# A nanobody against the helical face of ribosomal protein L7Ae

How does a binder grip a surface where aromatic rings lie beside charged and polar side chains? Burying a ring is usually favorable, but taking water from a polar group has a cost unless a new partner is supplied. That was the problem posed by a mostly helical site on L7Ae, a large-subunit ribosomal protein from Eubacteriales.

The target sequence: MTASSKMLSYLGFARKSGNLMRGYNTCLSLVEGGKVRLLIVAEDGAEGTKKRFRQKCAVSGTAFRIYGNSDELSRMTGGGGTVYAVTDENFANVIIREIDRTGSEGEMCNDEKGI

The starting nanobody: EVQLVESGGGVVQPGGSLRLSCAASGFSFEDSIDYWYRQAAGIERELIASIVDENSFLYVDSVKGRFTISRDNSENTMYLQMNSLRAEDTGLYYCAKEFLVGLGNGRHYPRIILVWGQGTLVTVSS

Co-folded model of the target and the binder:
């Protein structure tokens, strides 16, 4: 394994600055409150979880991505779990760009096409 | 320019201990993510431990419970305490630091700068 991917590093820095939240219930509340700029569910997350957050994000106009696995994500965020919420637009934009550059798919793509 | 210099490598018997140091020079690095990687012969570098912040430490399973990453921000130095060393721990150990720049406002997005040390050799043999 080489250096950490840029996406995972951005998640770590978002965590350090208080711009990343994690956990099913916390993220659901934040999405419903309009506080989330990017919602990530790990690829190994439960299918019901992916479906629910896809629906909630579509309703709220929140960018939604399925990306990574819980082991990789937890390495940079300091905890386990499959659901992560980025609450800062600048972090969200760079993370979306990195996800989309690597070929990961998004359900609620922003207008920037992963710039 | 930021430079990282590892030290503390050497030859040690199985079951022994070593403490690696990684001294940073340049600017303050309190807002970095710090890493230790290792590279055995013929293999790509592998992450073994990281400090994301004061409360977030990562270890790969092969070193968990035996290695401890730490840092002293006042000395711009990070450490890897290696206990209960095994032959498979032999390799070249690198420290790395990531920095986030461009946190300003406006249209610029944050950028990551990654800096590597030159490596320090650890040999575990009886």
């Amino acid at each position: 394994m080489t250096a950490s991917s840029k996406m995972l590093s951005y998640l770590g820095f978002a965590r350090k600055s208080g711009n990343l939240m994690r956990g099913y219930n916390t993220c659901l509340s934040l999405v419903e409150g309009g506080k989330v700029r990017l919602l990530i569910v790990a690829e190994d997350g439960a299918e019901g979880t992916k479906k629910r957050f896809r629906q909630k994000c579509a309703v709220s106009g929140t960018a939604f991505r399925i990306y990574g696995n819980s082991d990789e994500l937890s390495r940079m965020t300091g905890g386990g779990g499959t659901v992560y919420a980025v609450t800062d637009e600048n972090f969200a934009n760079v993370i979306i760009r990195e996800i989309d550059r690597t070929g990961s798919e998004g359900e609620m793509c922003n207008d920037e096409k992963g710039i | 320019e930021v430079q990282l210099v590892e030290s503390g490598g050497g030859v040690v018997q199985p079951g022994g201990s070593l403490r690696l140091s990684c001294a940073a020079s340049g600017f303050s690095f309190e807002d970095s993510i710090d890493y230790w990687y290792r590279q055995a012969a013929g293999i790509e570098r592998e992450l073994i431990a990281s400090i994301v912040d004061e409360n977030s430490f990562l270890y790969v399973d092969s070193v968990k419970g035996r290695f401890t990453i730490s840092r002293d921000n006042s000395e711009n130095t990070m450490y890897l305490q290696m206990n209960s060393l095994r032959a498979e721990d032999t390799g070249l150990y690198y420290c790395a630091k990531e920095f986030l720049v461009g946190l300003g406002n406006g249209r610029h997005y944050p950028r990551i700068i990654l800096v590597w040390g030159q490596g320090t050799l650890v040999t575990v043999s009886s």

Every structure and effect on binding described here came from computation, with no experiment behind it. Residues are numbered sequentially along each chain, without an antibody scheme. Each step was made on, and compared with, the best design so far, which I'll call the working design.

## CDR3 and the aromatic patch

Consider Leu100Pro. Relative to the working design, predicted affinity fell sharply. Leu100, in the binder's CDR3 loop, had rested against the target's Tyr10, Phe13 and Phe91, which I'll call the aromatic patch. The variant could not be placed reliably on the target, so we can only infer that proline shortened the reach or distorted the loop.

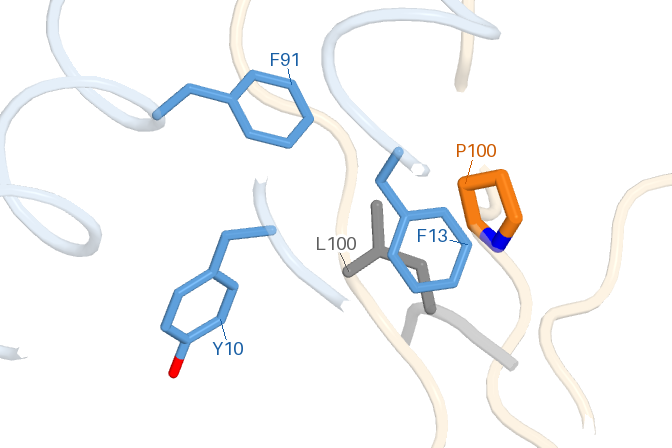
Leu100Pro is shown with the old side chain in gray, the new one in orange, and target Tyr10, Phe13 and Phe91 in blue. These views use one predicted model apiece and draw its polar contacts as dashes; some don't hold up in repeat predictions, and the text doesn't count them.

Against the working design, Leu100Trp was predicted to lose heavily on binding. Leucine's contacts with the patch gave way to an uncertain complex. Tryptophan can pair well with aromatic rings, but here it was probably too large.

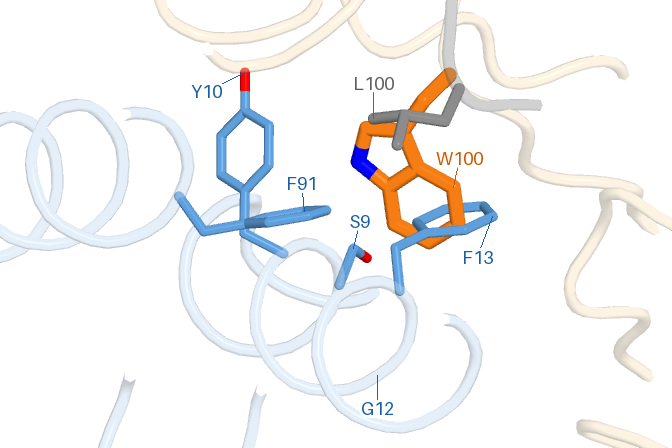
Leu100Trp is laid onto the earlier design's pose, near target Tyr10, Phe13 and Phe91.

The Tyr109Phe variant was expected to bind about as well as the working design. In CDR3, Tyr109 had touched target Val94 and Arg97 and hydrogen-bonded to the arginine. Phenylalanine kept only the Val94 contact, suggesting that the hydrogen bond added little. Tyrosine stayed.

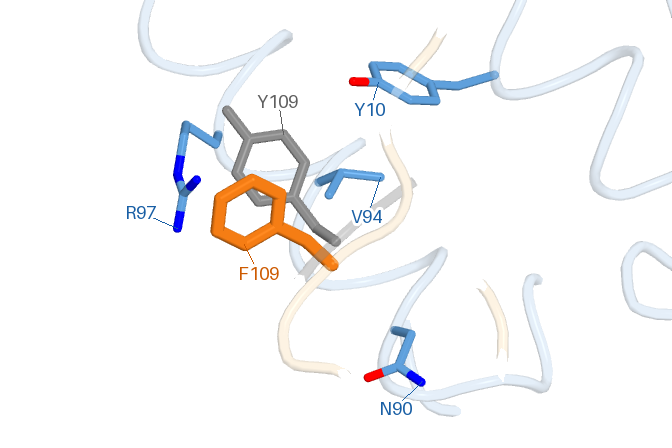
Tyr109Phe appears with target Val94 and Arg97.

In the calculations, Asp31Leu+Leu100Arg performed far worse than the working design. Asp31 in CDR1 had only grazed target Phe13 and Lys16, while Leu100 had sat on the patch. No dependable arrangement emerged. Burying arginine's charge among the rings was a plausible cause, though neither substitution was tested alone.

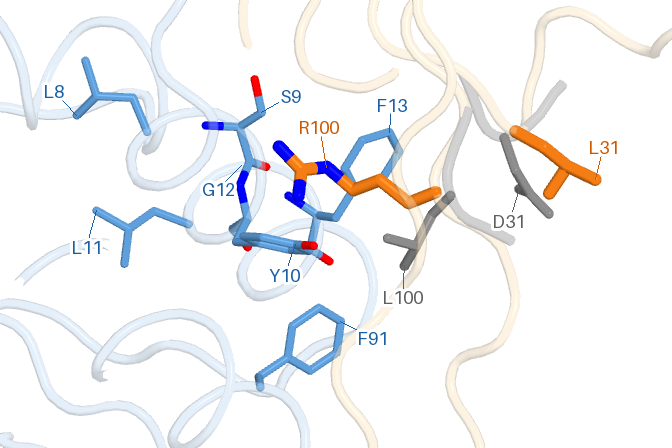
Asp31Leu+Leu100Arg is overlaid on the earlier pose, with target Tyr10, Phe13 and Phe91.

Now take Glu98Leu+Leu100Tyr. Computed affinity dropped far below that of the working design. The binder's Glu98, in CDR3, had hydrogen-bonded to target Ser9 and leaned on Phe13, and the variant had no convincing placement. A leucine side chain cannot make that bond, and tyrosine may have crowded the patch. Either could have been responsible.

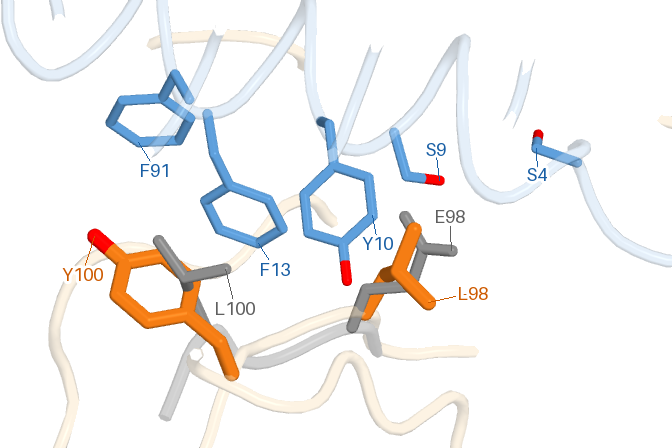
Glu98Leu+Leu100Tyr is set on the earlier pose, beside target Ser9, Tyr10, Phe13 and Phe91.

Asp53Gly+Tyr109Trp lost to the working design by a wide predicted margin. Asp53 in CDR2 had lightly brushed target Arg15 and Lys16, and Tyr109 had lain against Val94 and Arg97. The new contacts could not be determined. Perhaps the larger ring did not fit, or glycine loosened CDR2 while removing a helpful negative charge.

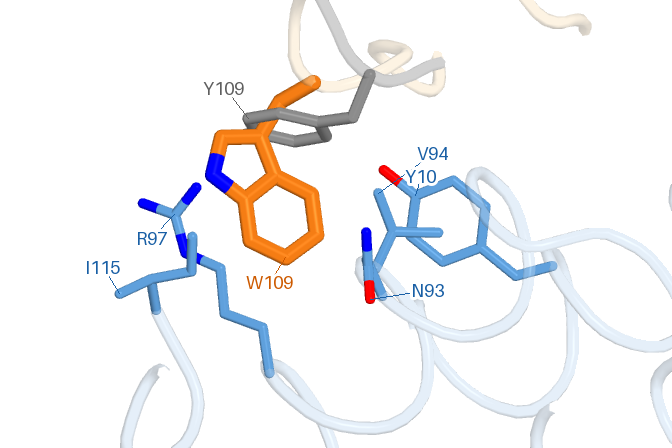
Tyr109Trp is laid onto the earlier pose, near target Val94 and Arg97.

The Phe99Pro+Ile112Glu variant was modelled as binding far worse than the working design. In CDR3, Phe99 had scarcely reached target Phe13, whereas Ile112 had covered Ser9 and Tyr10. Without a trustworthy structure, I can only suggest that proline bent the loop or that glutamate brought charge into a nonpolar contact.

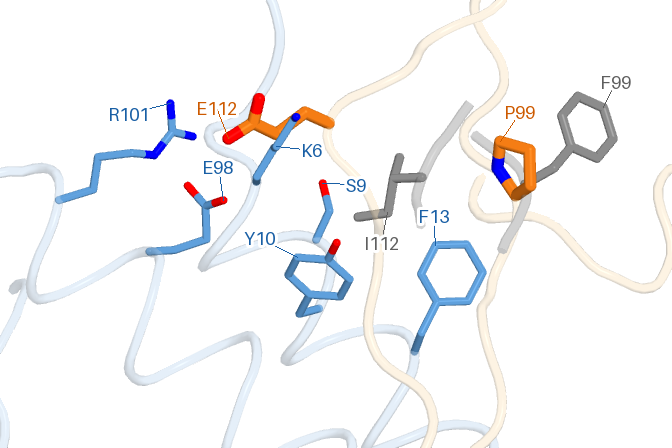
Phe99Pro+Ile112Glu is overlaid on the earlier pose, with target Ser9, Tyr10 and Phe13.

## CDR1 and CDR2 around target Gly12

Ile33Phe performed worse than the working design in predicted binding. Ile33 of CDR1 had nestled against target Gly12 and Phe13, and the variant's position was uncertain. Glycine lets a partner come close to a helix backbone, so there may have been little room for a rigid ring.

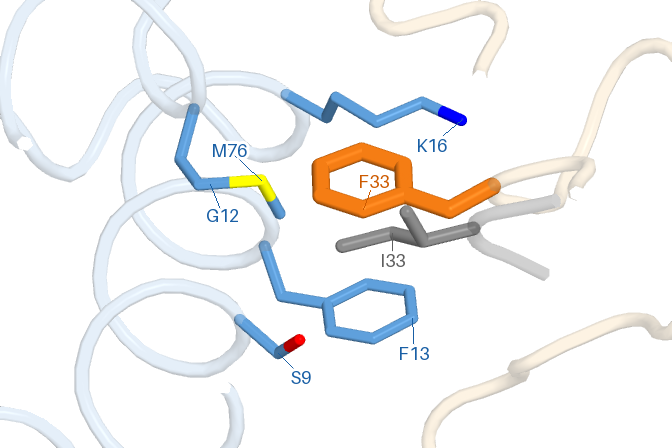
Ile33Phe is shown with target Gly12, Phe13 and Lys16.

Consider next Val52Trp. Predicted affinity was greatly lowered relative to the working design. Val52 in CDR2 had fitted against target Gly12, Lys16 and Met76, with its backbone hydrogen-bonded to the lysine. Tryptophan gave no reliable complex, plausibly because it overfilled that space. The starting nanobody remained the working design.

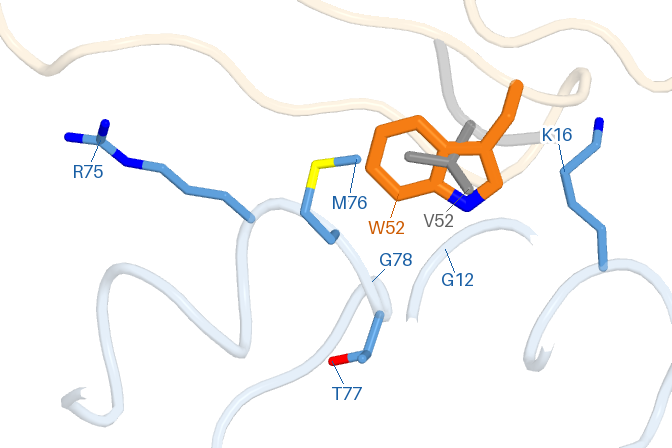
Val52Trp is set on the earlier pose, among target Gly12, Lys16 and Met76.

## CDR3 around target Asn90 and Phe91

Against the working design, Gly102Trp+Arg107Lys was predicted to win by a large margin. Neither CDR3 position had held a steady contact before. Trp102 now lay against target Asn90 and Phe91, while Lys107 still had no lasting partner. Elsewhere, binder Ser32 lost its backbone hydrogen bond to target Lys16, and binder Val52 left target Gly12.

A broad ring extending the coverage of the aromatic patch offered a reasonable explanation, but the substitutions were never separated, so the credit belonged to the pair. Both were carried forward.

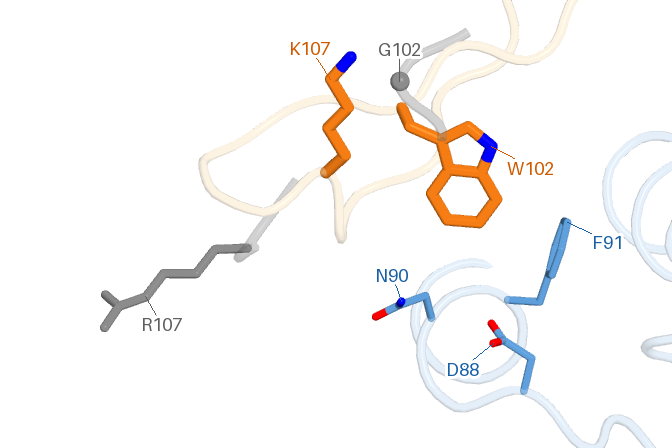
Gly102Trp+Arg107Lys appears with target Asp88, Asn90 and Phe91.

The Glu98Lys+Pro110Ser variant was expected to bind far worse than this new working design. Binder Glu98 had engaged target Ser9 and Phe13. Pro110, also in CDR3, had pressed against target Tyr10, Asn90 and Val94, with a backbone hydrogen bond to Tyr10. No credible placement remained, and either the charge reversal or the loss of proline might have explained that.

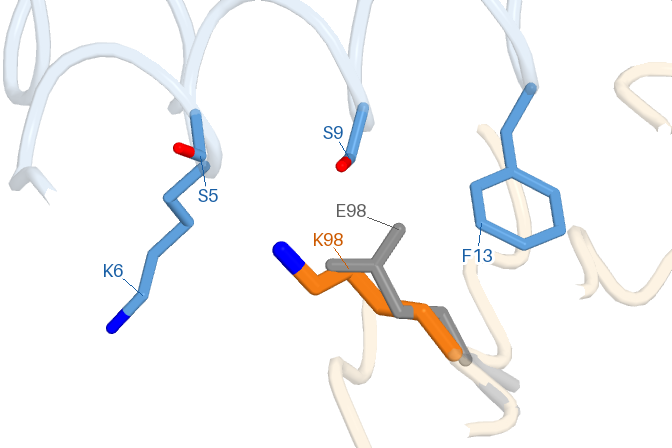
Glu98Lys is laid onto the earlier pose, near target Lys6, Ser9 and Phe13.

On its own, Pro110Ser also performed far worse than the working design in the calculations. Proline's contacts again gave way to an unresolved complex. Its ring probably supplied both nonpolar surface and a backbone held in position. This substitution was enough for a large loss, leaving the effect of Glu98Lys unknown.

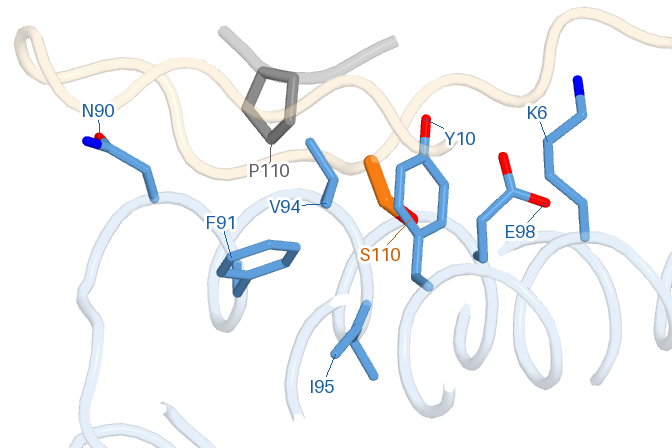
Pro110Ser is overlaid on the earlier pose, with target Tyr10, Asn90 and Val94.

Then came Leu100Met, which lowered predicted affinity relative to the working design. Methionine reached the same target Tyr10, Phe13 and Phe91 as leucine. Binder Ser32 regained its bond to target Lys16, while binder Pro110 lost touch with target Asn90. Branched leucine may have filled the patch more snugly than the flexible methionine chain, and it was retained.

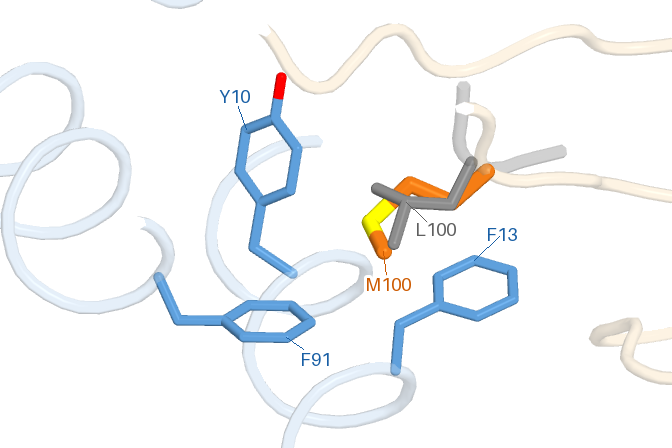
Leu100Met is shown against target Tyr10, Phe13 and Phe91.

## CDR1 and CDR2 around target Met76

Tyr35Leu was predicted to beat the working design on binding. Tyr35 in CDR1 had only skimmed target Ser9 and Met76, and leucine made no persistent contact, so direct contacts did not explain the gain. Other binder residues did pick up target partners: Ile33 met Ser9, Val52 returned to Gly12, and Leu58 reached Met76. Removing the ring may have let them settle closer. Leu35 joined the working design.

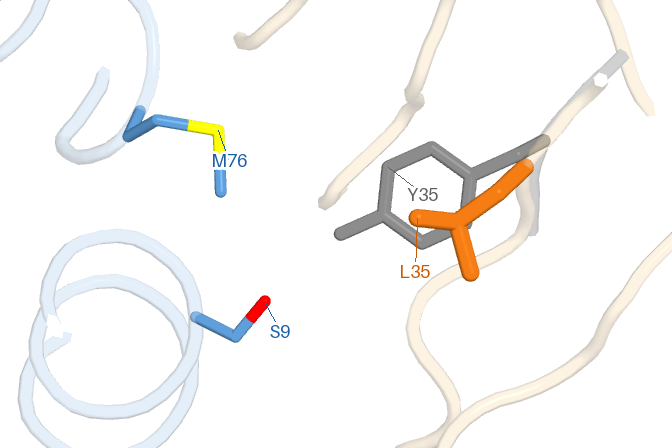
Tyr35Leu appears with target Ser9 and Met76.

The Val52Trp+Leu58Gln variant was modelled as binding far worse than that working design. In CDR2, Trp52 still touched target Gly12 and Lys16, but traded Met76 for Phe13 and lost the backbone hydrogen bond to Lys16. Gln58 replaced leucine's packing against target Glu72 and Met76 with a hydrogen bond to the Glu72 backbone. A salt bridge from the binder's framework Lys64 to target Asp71 also disappeared. Uncovering Met76 was probably costly, but since Val52Trp had fared badly alone in an earlier design, glutamine's share was unclear.

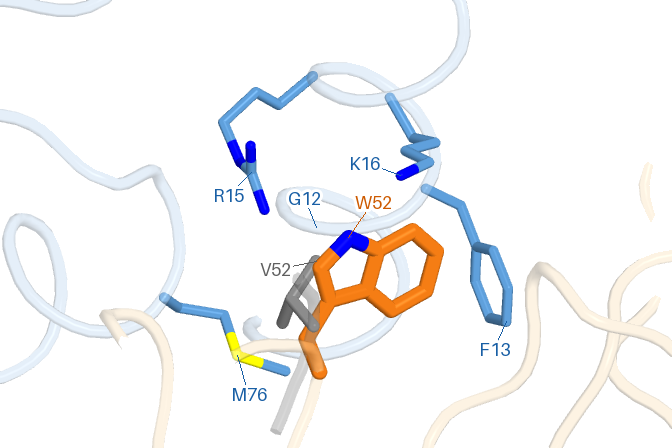
Val52Trp is shown with target Gly12, Phe13, Lys16 and Met76.

Ser56Ile performed worse than the working design in computed binding. Ser56 of CDR2 had hydrogen-bonded to the backbone of target Gly78. Isoleucine instead lay against target Arg15, Thr77 and Gly78, while binder Ile33 lost target Ser9 and the Lys64 salt bridge broke. The added packing apparently did not repay those losses, and serine stayed.

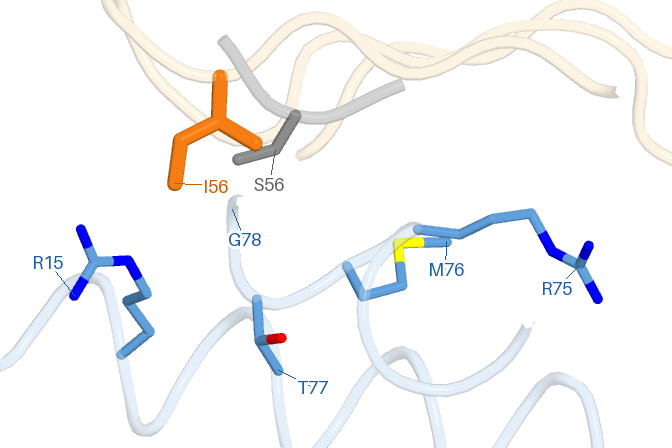
Ser56Ile appears beside target Arg15, Thr77 and Gly78.

## The whole interface

The best design of the series carried Tyr35Leu+Gly102Trp+Arg107Lys. It was predicted to bind far better than the start, with moderate confidence in its modelled interface.

Its sequence: EVQLVESGGGVVQPGGSLRLSCAASGFSFEDSIDLWYRQAAGIERELIASIVDENSFLYVDSVKGRFTISRDNSENTMYLQMNSLRAEDTGLYYCAKEFLVWLGNGKHYPRIILVWGQGTLVTVSS

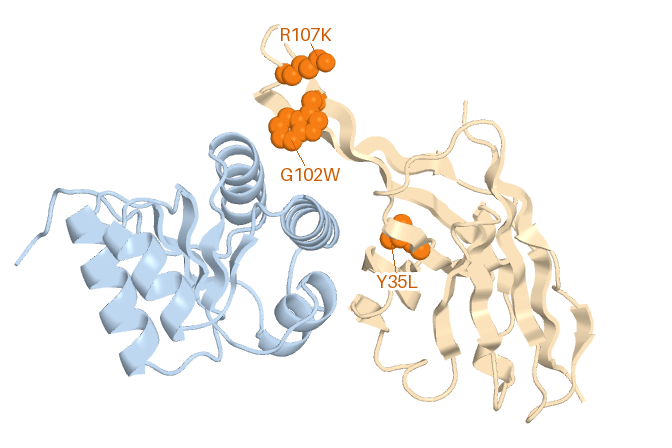
The final complex shows the target in pale blue and the binder in pale orange, with side chains that differ from the start as orange spheres.

So what did this target want? In CDR3, the predictions favored a medium-sized, branched hydrophobic residue on the aromatic patch: Leu100, supported by Pro110 and Ile112. They favored Trp102 against target Asn90 and Phe91, introduced together with Lys107, and accepted either tyrosine or phenylalanine at binder position 109. Binder Glu98 supplied a hydrogen bond to target Ser9, though its contribution was never isolated.

Across the rest of the binder, the predictions favored compact Ile33 and Val52, leucine over tyrosine at 35, and a small hydrogen-bonding Ser56. In the best model, Leu58 covered target Met76, while Asp31 and Lys64 formed salt bridges with target Lys16 and Asp71, respectively. The predictions argued against large rings at binder positions 33, 52 and 100, against proline or methionine at 100, and against trading Pro110 for serine. Added bulk fared best where the binder had not yet made steady contact.